Shaping a nanobody against a DUF1659 protein

The target was a DUF1659 domain-containing protein from Bacillota, and the sequence used may represent just one domain of it.

Target sequence: MSTYTLRRSCRLIDERKNKLDVEYFLIEEFSLKEQCKTYGIKVETRENGKLTDTCSVSDVSVKQDEAIYILEKMADYEVTAVTARDVIEDMAL

The binder was a nanobody, a single antibody domain with three binding loops, CDR1 to CDR3, on a supporting framework.

Starting nanobody: QVQLQESGGGLVQAGGSLRLSCAASGSSVSSNEITWYRQAPGKQREWVATMFPNGNAMYASSVEGRFTLSRDNAKNTVYLQMNSLKPEDTAVYYCNLYRSGVRYWGQGTQVTVSS

The predicted pose of the binder on its target:
């Protein structure tokens, strides 16, 4: 059972005036292996209201504040769903 | 039809600089996410840097502070300025344009950094 909490969102206007909406969710899951909650990140990208991409990365950290830090850094840079996994994997090293 | 052409690779000594170009046709670099990847022989493809549609750029930790993305909309080209090059930067560099679920790749340009 996973819980998704919207933490940040942003709207980008590309140079062609298309609206891209990006939403960043904290994923909270109970891990039987770890016997505790683990935290992940989900990113959704919408183009003019239509969902075009999604990326979910589970088990980014056992610490909520670490997952939130990564999520907020991604939101500050307006990272979209298609690049989200590369960024998360680089930052969680 | 979207096509990408990388150029600017070559042989350079450690500490040197190169500028790679990714010229696009069939789609605008200013409207799409443009990413550089690199791949050394026998290794997995590695994310290097991405320019987002709004012009923001993000870099892998291994290259941050040394590599810089820029964009020339009139030439429909993205550049990767690579400074302070190290032997571990040796790879084929690929640019990628992503649009609405489809990735378009160039053929790559070789960068070789000698010690």
């Amino acid at each position: 059972m996973s819980t998704y909490t919207l933490r940040r969102s942003c709207r980008l206007i590309d140079e062609r005036k298309n609206k891209l909406d990006v939403e960043y969710f904290l994923i909270e899951e109970f891990s039987l292996k770890e016997q505790c909650k683990t935290y992940g990140i989900k990113v959704e990208t919408r183009e003019n209201g239509k969902l075009t991409d999604t990326c979910s990365v589970s088990d980014v950290s056992v610490k909520q504040d670490e997952a939130i830090y990564i999520l907020e850094k991604m939101a500050d840079y307006e990272v979209t769903a298609v690049t989200a996994r590369d960024v998360i994997e680089d930052m969680a090293l | 039809q979207v096509q990408l052409q990388e150029s600017g690779g070559g042989l350079v000594q450690a500490g040197g600089s190169l500028r790679l170009s990714c010229a696009a046709s069939g789609s605008s670099v200013s409207s799409n996410e443009i990413t550089w990847y690199r791949q050394a022989p026998g290794k997995q493809r590695e994310w290097v840097a991405t320019m987002f549609p709004n012009g923001n750029a993000m870099y892998a930790s291994s290259v941050e502070g040394r590599f810089t993305l820029s964009r020339d909309n009139a030439k429909n080209t993205v550049y990767l300025q690579m400074n302070s090059l190290k032997p571990e930067d040796t790879a084929v560099y690929y640019c990628n344009l992503y649009r609405s679920g489809v990735r378009y790749w160039g053929q790559g340009t070789q960068v070789t950094v000698s010690s």

The site combined a helical region of the target, running roughly from Tyr77 to Asp90 with a short intervening loop, and neighbouring strands around Leu12 to Leu20 and Asp53. It offered both acidic and hydrophobic side chains. Residues are numbered sequentially along each chain, without an antibody numbering scheme. All structures and outcomes were computed predictions, untested by experiment. Every replacement was made in the binder, and each trial was built on and compared with the best design so far.

Trial 1 changed asparagine 32 to tyrosine and glutamate 33 to alanine in CDR1. Predicted binding was far worse than for the starting design, and no reliable arrangement of the complex emerged. The binder's Asn32 had made no lasting contact, but its Glu33 had hydrogen-bonded to the target's Thr80 and Thr83. Alanine's methyl group cannot make such bonds, a plausible cause, though the added tyrosine may also have interfered.

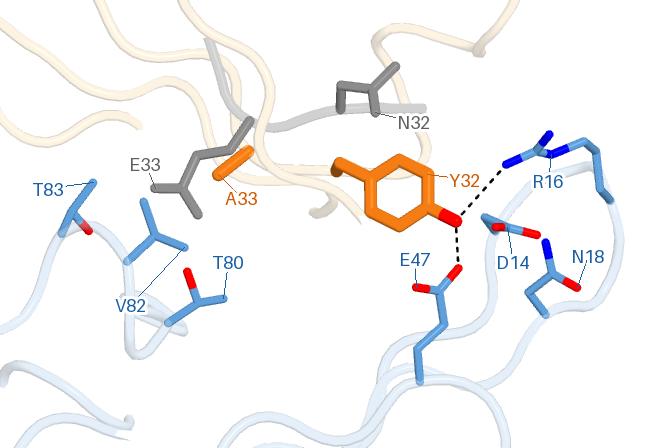
Glutamate 33 to alanine and asparagine 32 to tyrosine near the target's Thr80, Val82 and Thr83, with old side chains gray, new ones orange and target residues blue. Each close-up shows one of several predicted models, with close polar atoms joined by dashes; only those that persist from model to model count as bonds in the text.

Trial 2 changed asparagine 54 to tyrosine and methionine 58 to lysine in CDR2. Binding was expected to stay level. The tyrosine gave up a hydrogen bond to the target's Glu78 and lay against its Leu12, Ile13, Asp14 and Leu20 instead, perhaps an even exchange. Lysine, whose long stem is hydrophobic, kept methionine's contacts with the target's Tyr77 and Val87.

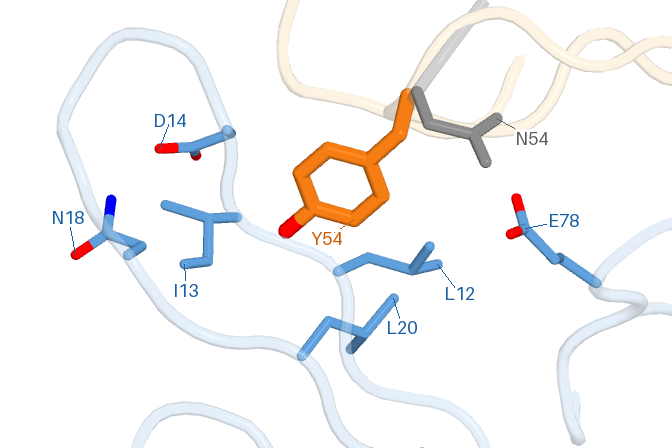
Asparagine 54 to tyrosine, with the target's Leu12, Asp14, Leu20 and Glu78.

Trial 3 changed phenylalanine 52 to glutamate in CDR2 and glycine 101 to alanine in CDR3. The pair was predicted to make the nanobody bind far worse, leaving its placement uncertain. The phenylalanine had rested on the target's Val79, while the glycine only grazed its Asp53. Putting a charge against a hydrophobic surface was probably costly.

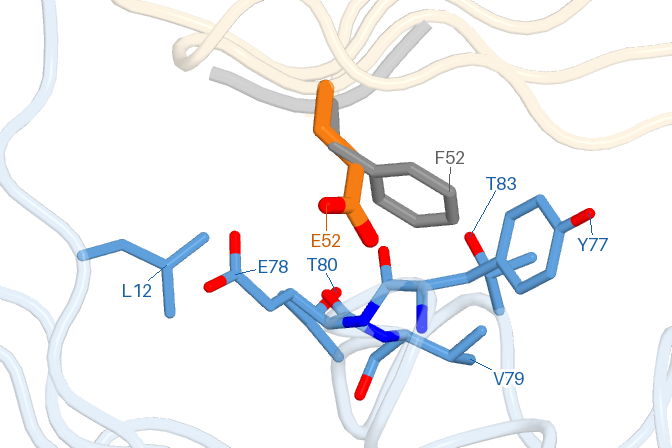
Phenylalanine 52 to glutamate, overlaid on the earlier pose, near the target's Leu12, Val79 and Thr83.

Trial 4 changed serine 30 to histidine and serine 31 to glutamate in CDR1. The modelled complex was about equally stable. Both serines had only brushed the target. The histidine hydrogen-bonded to the target's Glu15, and the glutamate formed a salt bridge with its Arg16 but also approached the like charge of Glu15. Attraction and repulsion may have cancelled.

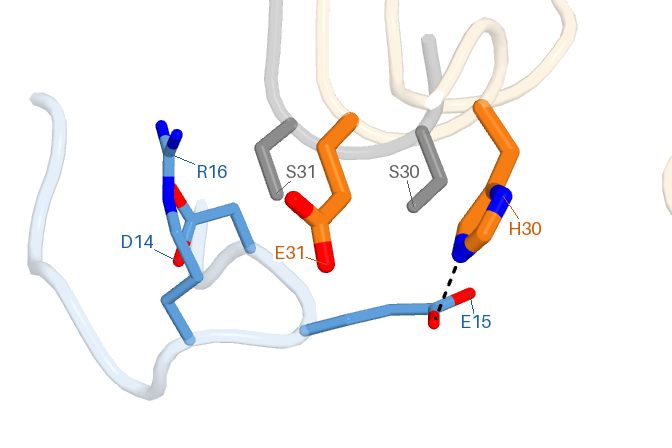
Serine 30 to histidine and serine 31 to glutamate beside the target's Asp14, Glu15 and Arg16.

Trial 5 changed proline 53 to isoleucine and asparagine 56 to leucine in CDR2. The predicted complex seemed far more tightly bound, and this became the best design so far. The proline had lacked a stable contact, whereas isoleucine just reached the target's Leu12 and Leu20. The new leucine settled against the target's Tyr77, which asparagine had only skimmed. Added hydrophobic contact may have helped, as might freeing the backbone from proline's ring.

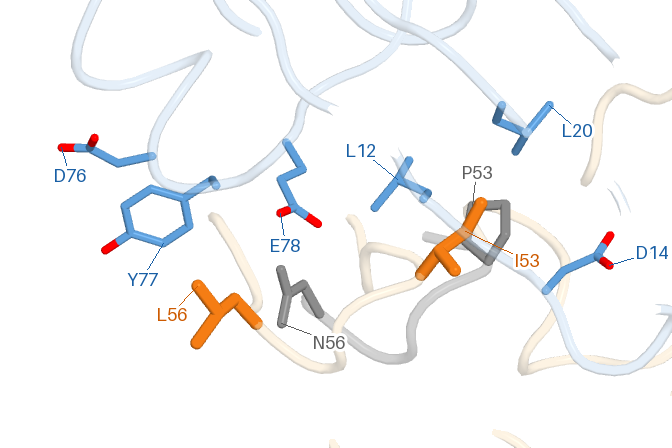
Proline 53 to isoleucine and asparagine 56 to leucine, with the target's Leu12, Leu20 and Tyr77.

Trial 6 changed serine 28 to aspartate and threonine 35 to glycine in CDR1. The predicted grip neither tightened nor loosened. Position 28 traded a hydrogen bond to the target's Glu15 for a like-charge encounter, and position 35 lost a faint contact with the target's Thr83. A new salt bridge between the binder's Arg103 and the target's Asp86 may have compensated.

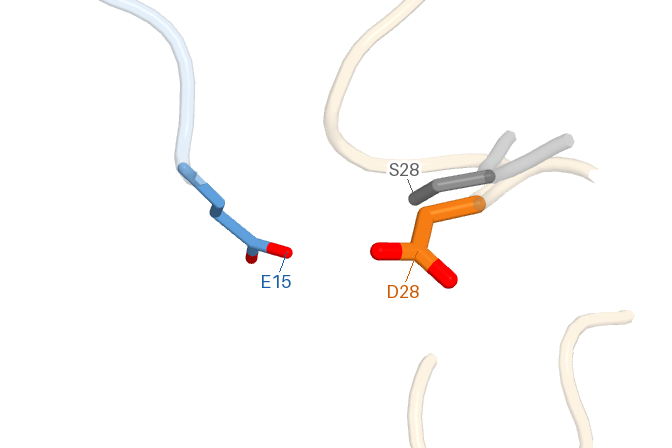
Serine 28 to aspartate beside the target's Glu15.

Trial 7 changed glutamate 33 to proline and threonine 35 to lysine. Computed binding was far worse, with no dependable docking position. The glutamate had bonded to the target's Thr83 and to both the side chain and backbone of its Thr80, which proline cannot do. Lysine also added bulk and charge where threonine had hardly met the target.

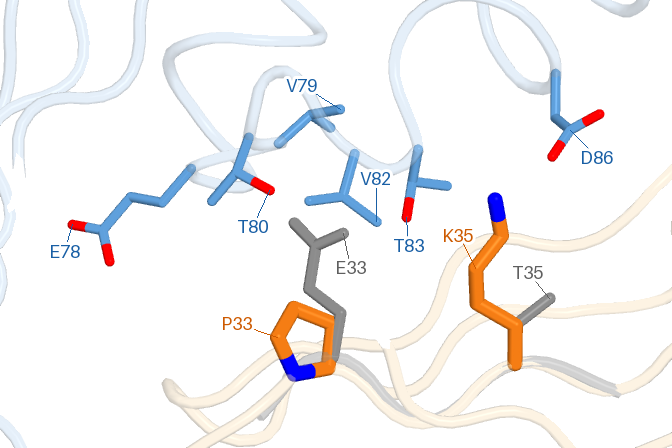
Glutamate 33 to proline and threonine 35 to lysine, overlaid on the earlier pose, near the target's Thr80, Thr83 and Asp86.

Trial 8 changed leucine 56 to tryptophan and methionine 58 to histidine. Binding was expected to decrease sharply. Tryptophan kept the contact with the target's Tyr77 and added its Asp76. Methionine had by then spanned the target's Lys73, Tyr77, Val79 and Val87, but histidine retained only Tyr77 and Val87. The rigid rings may have seated the loop less well.

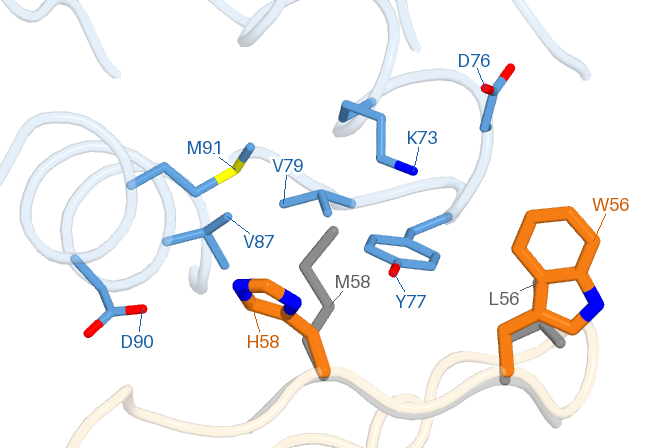
Leucine 56 to tryptophan and methionine 58 to histidine, with the target's Asp76, Tyr77, Val79 and Val87.

Trial 9 changed serine 30 to histidine and methionine 58 to phenylalanine. These replacements were predicted to make the nanobody bind much worse. Histidine touched the target's Glu15 without the hydrogen bond that serine had acquired. Phenylalanine reached the target's Met91 but lost its Val79, and the binder's Tyr37 no longer leaned on the target's Asp86. Since the histidine had been tolerated in trial 4, suspicion fell on the ring at 58.

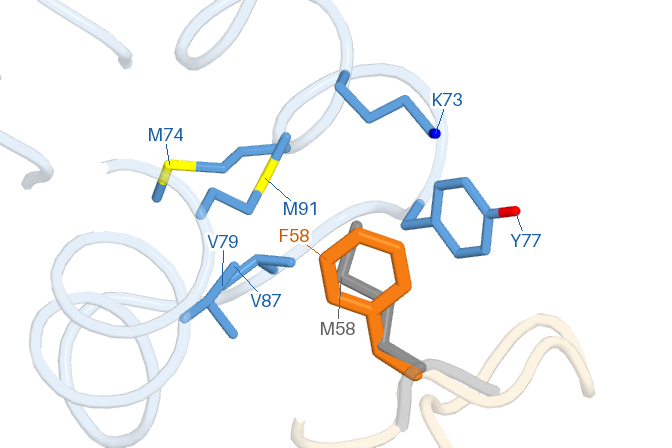
Methionine 58 to phenylalanine among the target's Lys73, Tyr77, Val79, Val87 and Met91.

Trial 10 changed serine 30 to alanine and, in CDR2, threonine 50 to methionine. The modelled complex was far less stable and could not be positioned with confidence. Alanine removed the hydroxyl that had bonded to the target's Glu15. The threonine had sat against the target's Thr83, where a longer methionine may not have fitted.

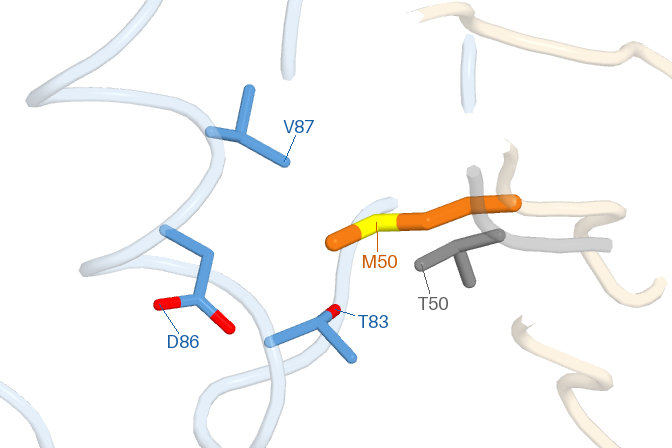
Threonine 50 to methionine near the target's Thr83, Asp86 and Val87.

Trial 11 changed alanine 57 to threonine and methionine 58 to valine. The predicted complex seemed more tightly bound, and both replacements were carried forward. Position 57 still only grazed the target's Tyr77, and valine kept Tyr77 alone of methionine's partners. Although CDR1 lost some hydrogen bonds, the binder's Phe52 gained the target's Leu12 and Thr80, and its Ile53 gained the target's Asp14. A shorter side chain at 58 may have let CDR2 settle closer.

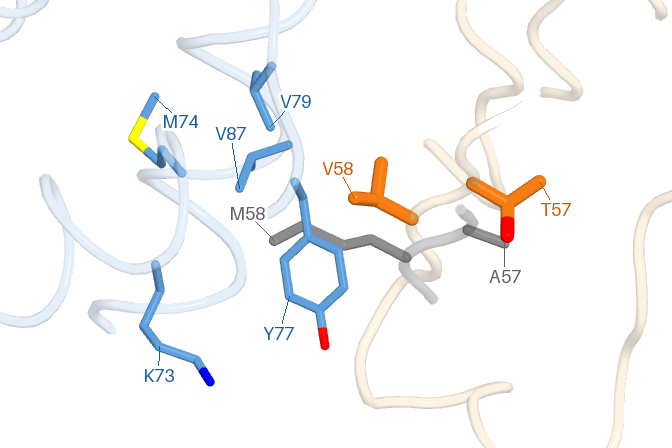
Alanine 57 to threonine and methionine 58 to valine, with the target's Lys73, Tyr77, Val79 and Val87.

Trial 12 changed leucine 56 to asparagine and, in CDR3, arginine 99 to lysine. The predicted grip tightened, making this the best design so far. Leucine had come to lie against the target's Glu78, and the restored asparagine hydrogen-bonded to it, a more natural match for a carboxylate. Neither residue at 99 made a lasting contact. The binder's Glu33, Tyr37 and Trp47 also gained contact with the target's helix, though the credit could not be divided between the replacements.

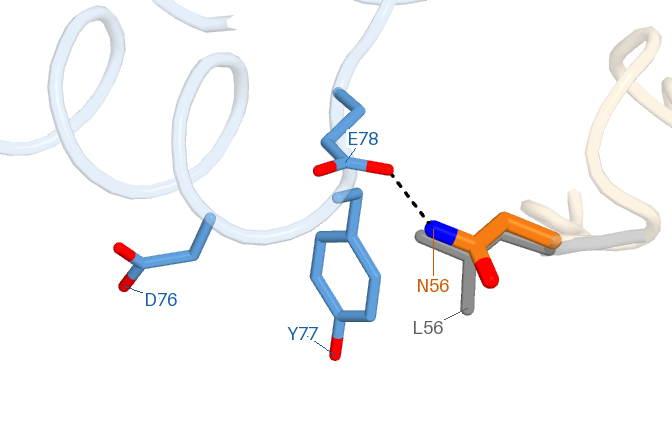
Leucine 56 to asparagine beside the target's Asp76, Tyr77 and Glu78.

Trial 13 changed phenylalanine 52 to isoleucine and tyrosine 59 to lysine in CDR2. Predicted binding was much worse. The phenylalanine had covered the target's Leu12, Val79, Thr80 and Thr83, whereas isoleucine met only its Glu78. Position 59 lost just a marginal contact with the target's Asp90. Hydrophobic character at 52 was apparently insufficient without the ring's reach and shape.

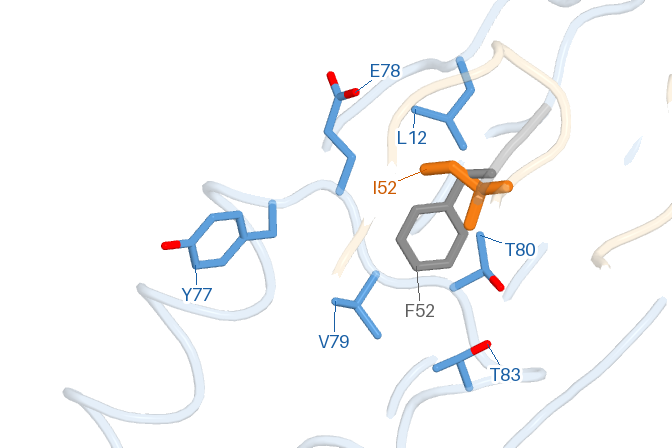
Phenylalanine 52 to isoleucine, with the target's Leu12, Glu78, Val79, Thr80 and Thr83.

Trial 14 changed serine 28 to aspartate and glutamate 33 to leucine. Binding was expected to fall steeply, and no trustworthy pose was found. The serine no longer had a regular partner, and aspartate there had been tolerated in trial 6. The likelier cause was leucine, which approaches glutamate in size but cannot hydrogen-bond to the target's Thr80 and Thr83.

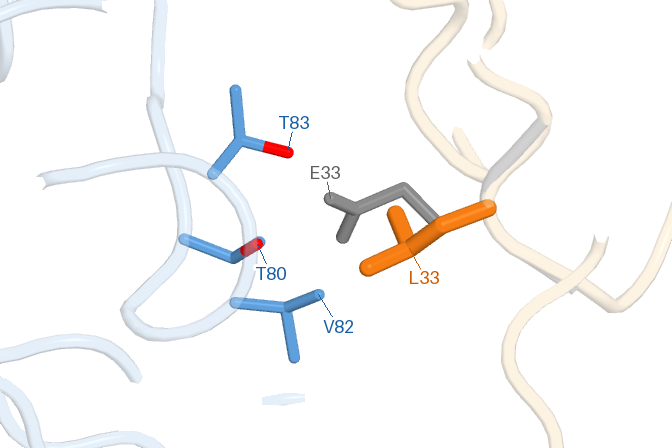
Glutamate 33 to leucine, overlaid on the earlier pose, near the target's Thr80, Val82 and Thr83.

Trial 15 changed glutamate 33 to serine and isoleucine 53 to arginine. The pair was predicted to make the nanobody bind far worse, again with an uncertain placement. Serine is polar but was probably too short to bridge the target's threonines. Arginine put a long, charged group where isoleucine had nestled against the target's Leu12, Asp14 and Leu20. Either could have been responsible.

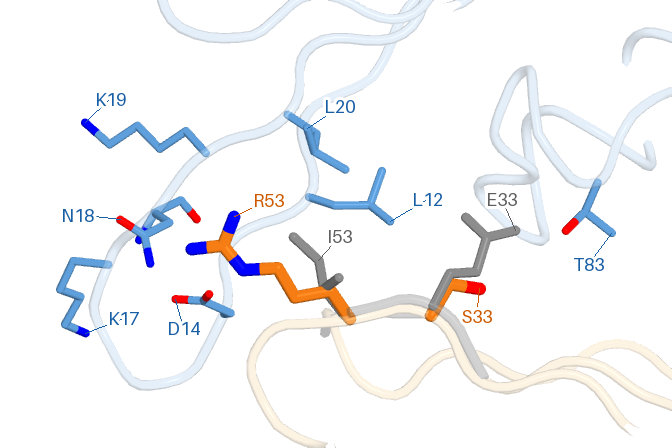
Glutamate 33 to serine and isoleucine 53 to arginine, overlaid on the earlier pose, near the target's Leu12, Asp14, Leu20 and Thr83.

Trial 16 changed serine 31 to glycine and tyrosine 59 to serine. The modelled complex was about as stable as before. Position 31 lost a hydrogen bond to the target's Asp14, while the binder's Ser30 regained one to the target's Glu15. Position 59 lost its slight contact with the target's Asp90. Neither original side chain appeared essential.

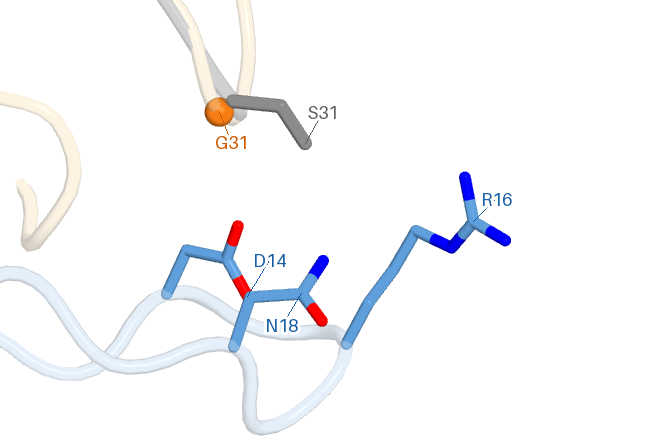
Serine 31 to glycine near the target's Asp14, Arg16 and Asn18.

Trial 17 changed isoleucine 53 to leucine and threonine 57 to isoleucine. The predicted complex seemed far more loosely bound. Leucine lost the target's Leu12 and only brushed its Asp14 and Leu20, while position 57 stayed at the fringe of the target's Tyr77. The binder's Glu33, Tyr37 and Trp47 also lost helix contacts. Leucine is an isomer of isoleucine, so the branching at 53 may have mattered, although its effect was not isolated.

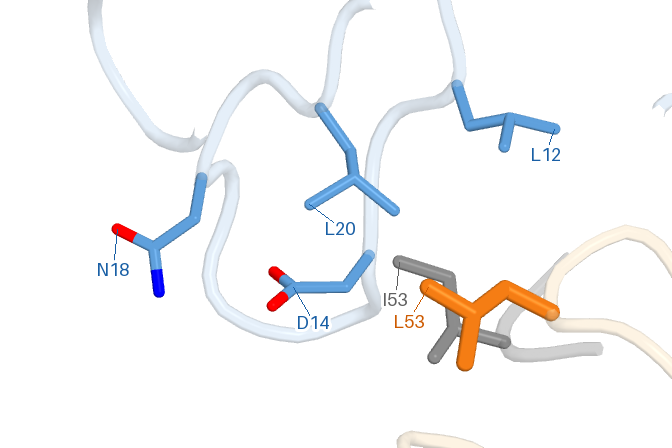
Isoleucine 53 to leucine, with the target's Leu12, Asp14 and Leu20.

Trial 18 changed valine 58 to isoleucine and tyrosine 59 to isoleucine. The computed grip was essentially unchanged. Position 58 kept the target's Tyr77 and added its Val87, while position 59 slipped away from the target's Asp90. A slightly larger branched side chain seemed acceptable at 58, with no evident benefit from the extra contact.

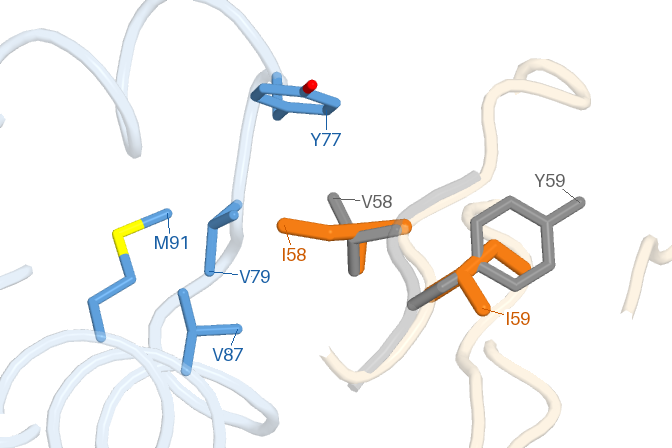
Valine 58 to isoleucine and tyrosine 59 to isoleucine near the target's Tyr77, Val79, Val87 and Met91.

Trial 19 changed serine 31 to glycine and phenylalanine 52 to tyrosine. Predicted binding was worse. Glycine again gave up the bond to the target's Asp14, a loss tolerated in trial 16. Tyrosine retained the target's Leu12, Val79 and Thr80 and hydrogen-bonded to its Thr83, but the binder's Trp47 and Thr50 lost their hold on that threonine. The added hydroxyl may have displaced more useful contacts.

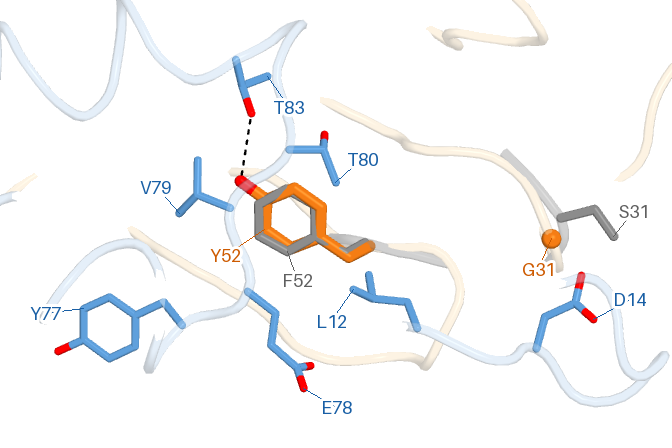
Serine 31 to glycine and phenylalanine 52 to tyrosine, with the target's Leu12, Asp14, Val79, Thr80 and Thr83.

The best design overall came from trial 12. It differed from the start by proline 53 to isoleucine, alanine 57 to threonine, methionine 58 to valine and arginine 99 to lysine, with position 56 back at asparagine. It was predicted to bind far better than the start, through a confidently modelled interface.

Final nanobody: QVQLQESGGGLVQAGGSLRLSCAASGSSVSSNEITWYRQAPGKQREWVATMFINGNTVYASSVEGRFTLSRDNAKNTVYLQMNSLKPEDTAVYYCNLYKSGVRYWGQGTQVTVSS

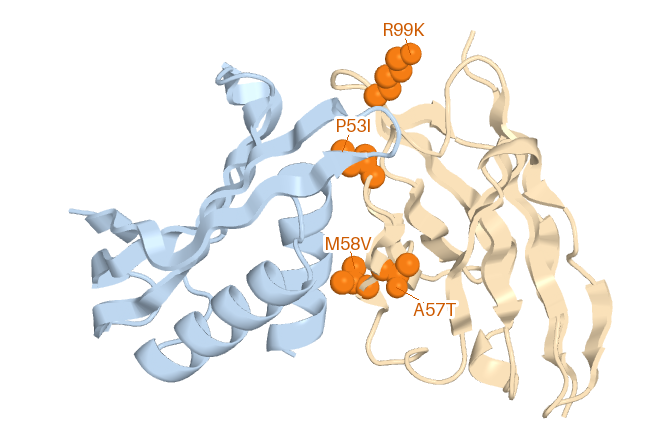
The whole final complex, with the target pale blue, the binder pale orange and side chains that differ from the start as orange spheres.

Because replacements came in pairs, preferences at single positions remained inferences. The predictions favored a binder with glutamate at 33, bonding to the target's Thr80 and Thr83, and phenylalanine at 52, covering the target's Leu12, Val79 and those threonines. Around them they favored isoleucine at 53 against the target's Leu12 and Leu20, a compact threonine at 50, asparagine at 56 facing the target's Glu78, and valine or isoleucine at 58 against its Tyr77. The binder's Tyr37, Trp47 and Ser61 held the target's helix around Asp86 and Asp90, while its Tyr98 and Arg103 met the target's Val82, though none of these was varied. Binder positions 28, 31 and 59 seemed more forgiving. The predictions argued against replacing the binder's Glu33 or Phe52, lengthening position 50, putting leucine or arginine at 53, or placing a ring at 58, and they did not favor new contacts won at the expense of the helix around the target's Thr83.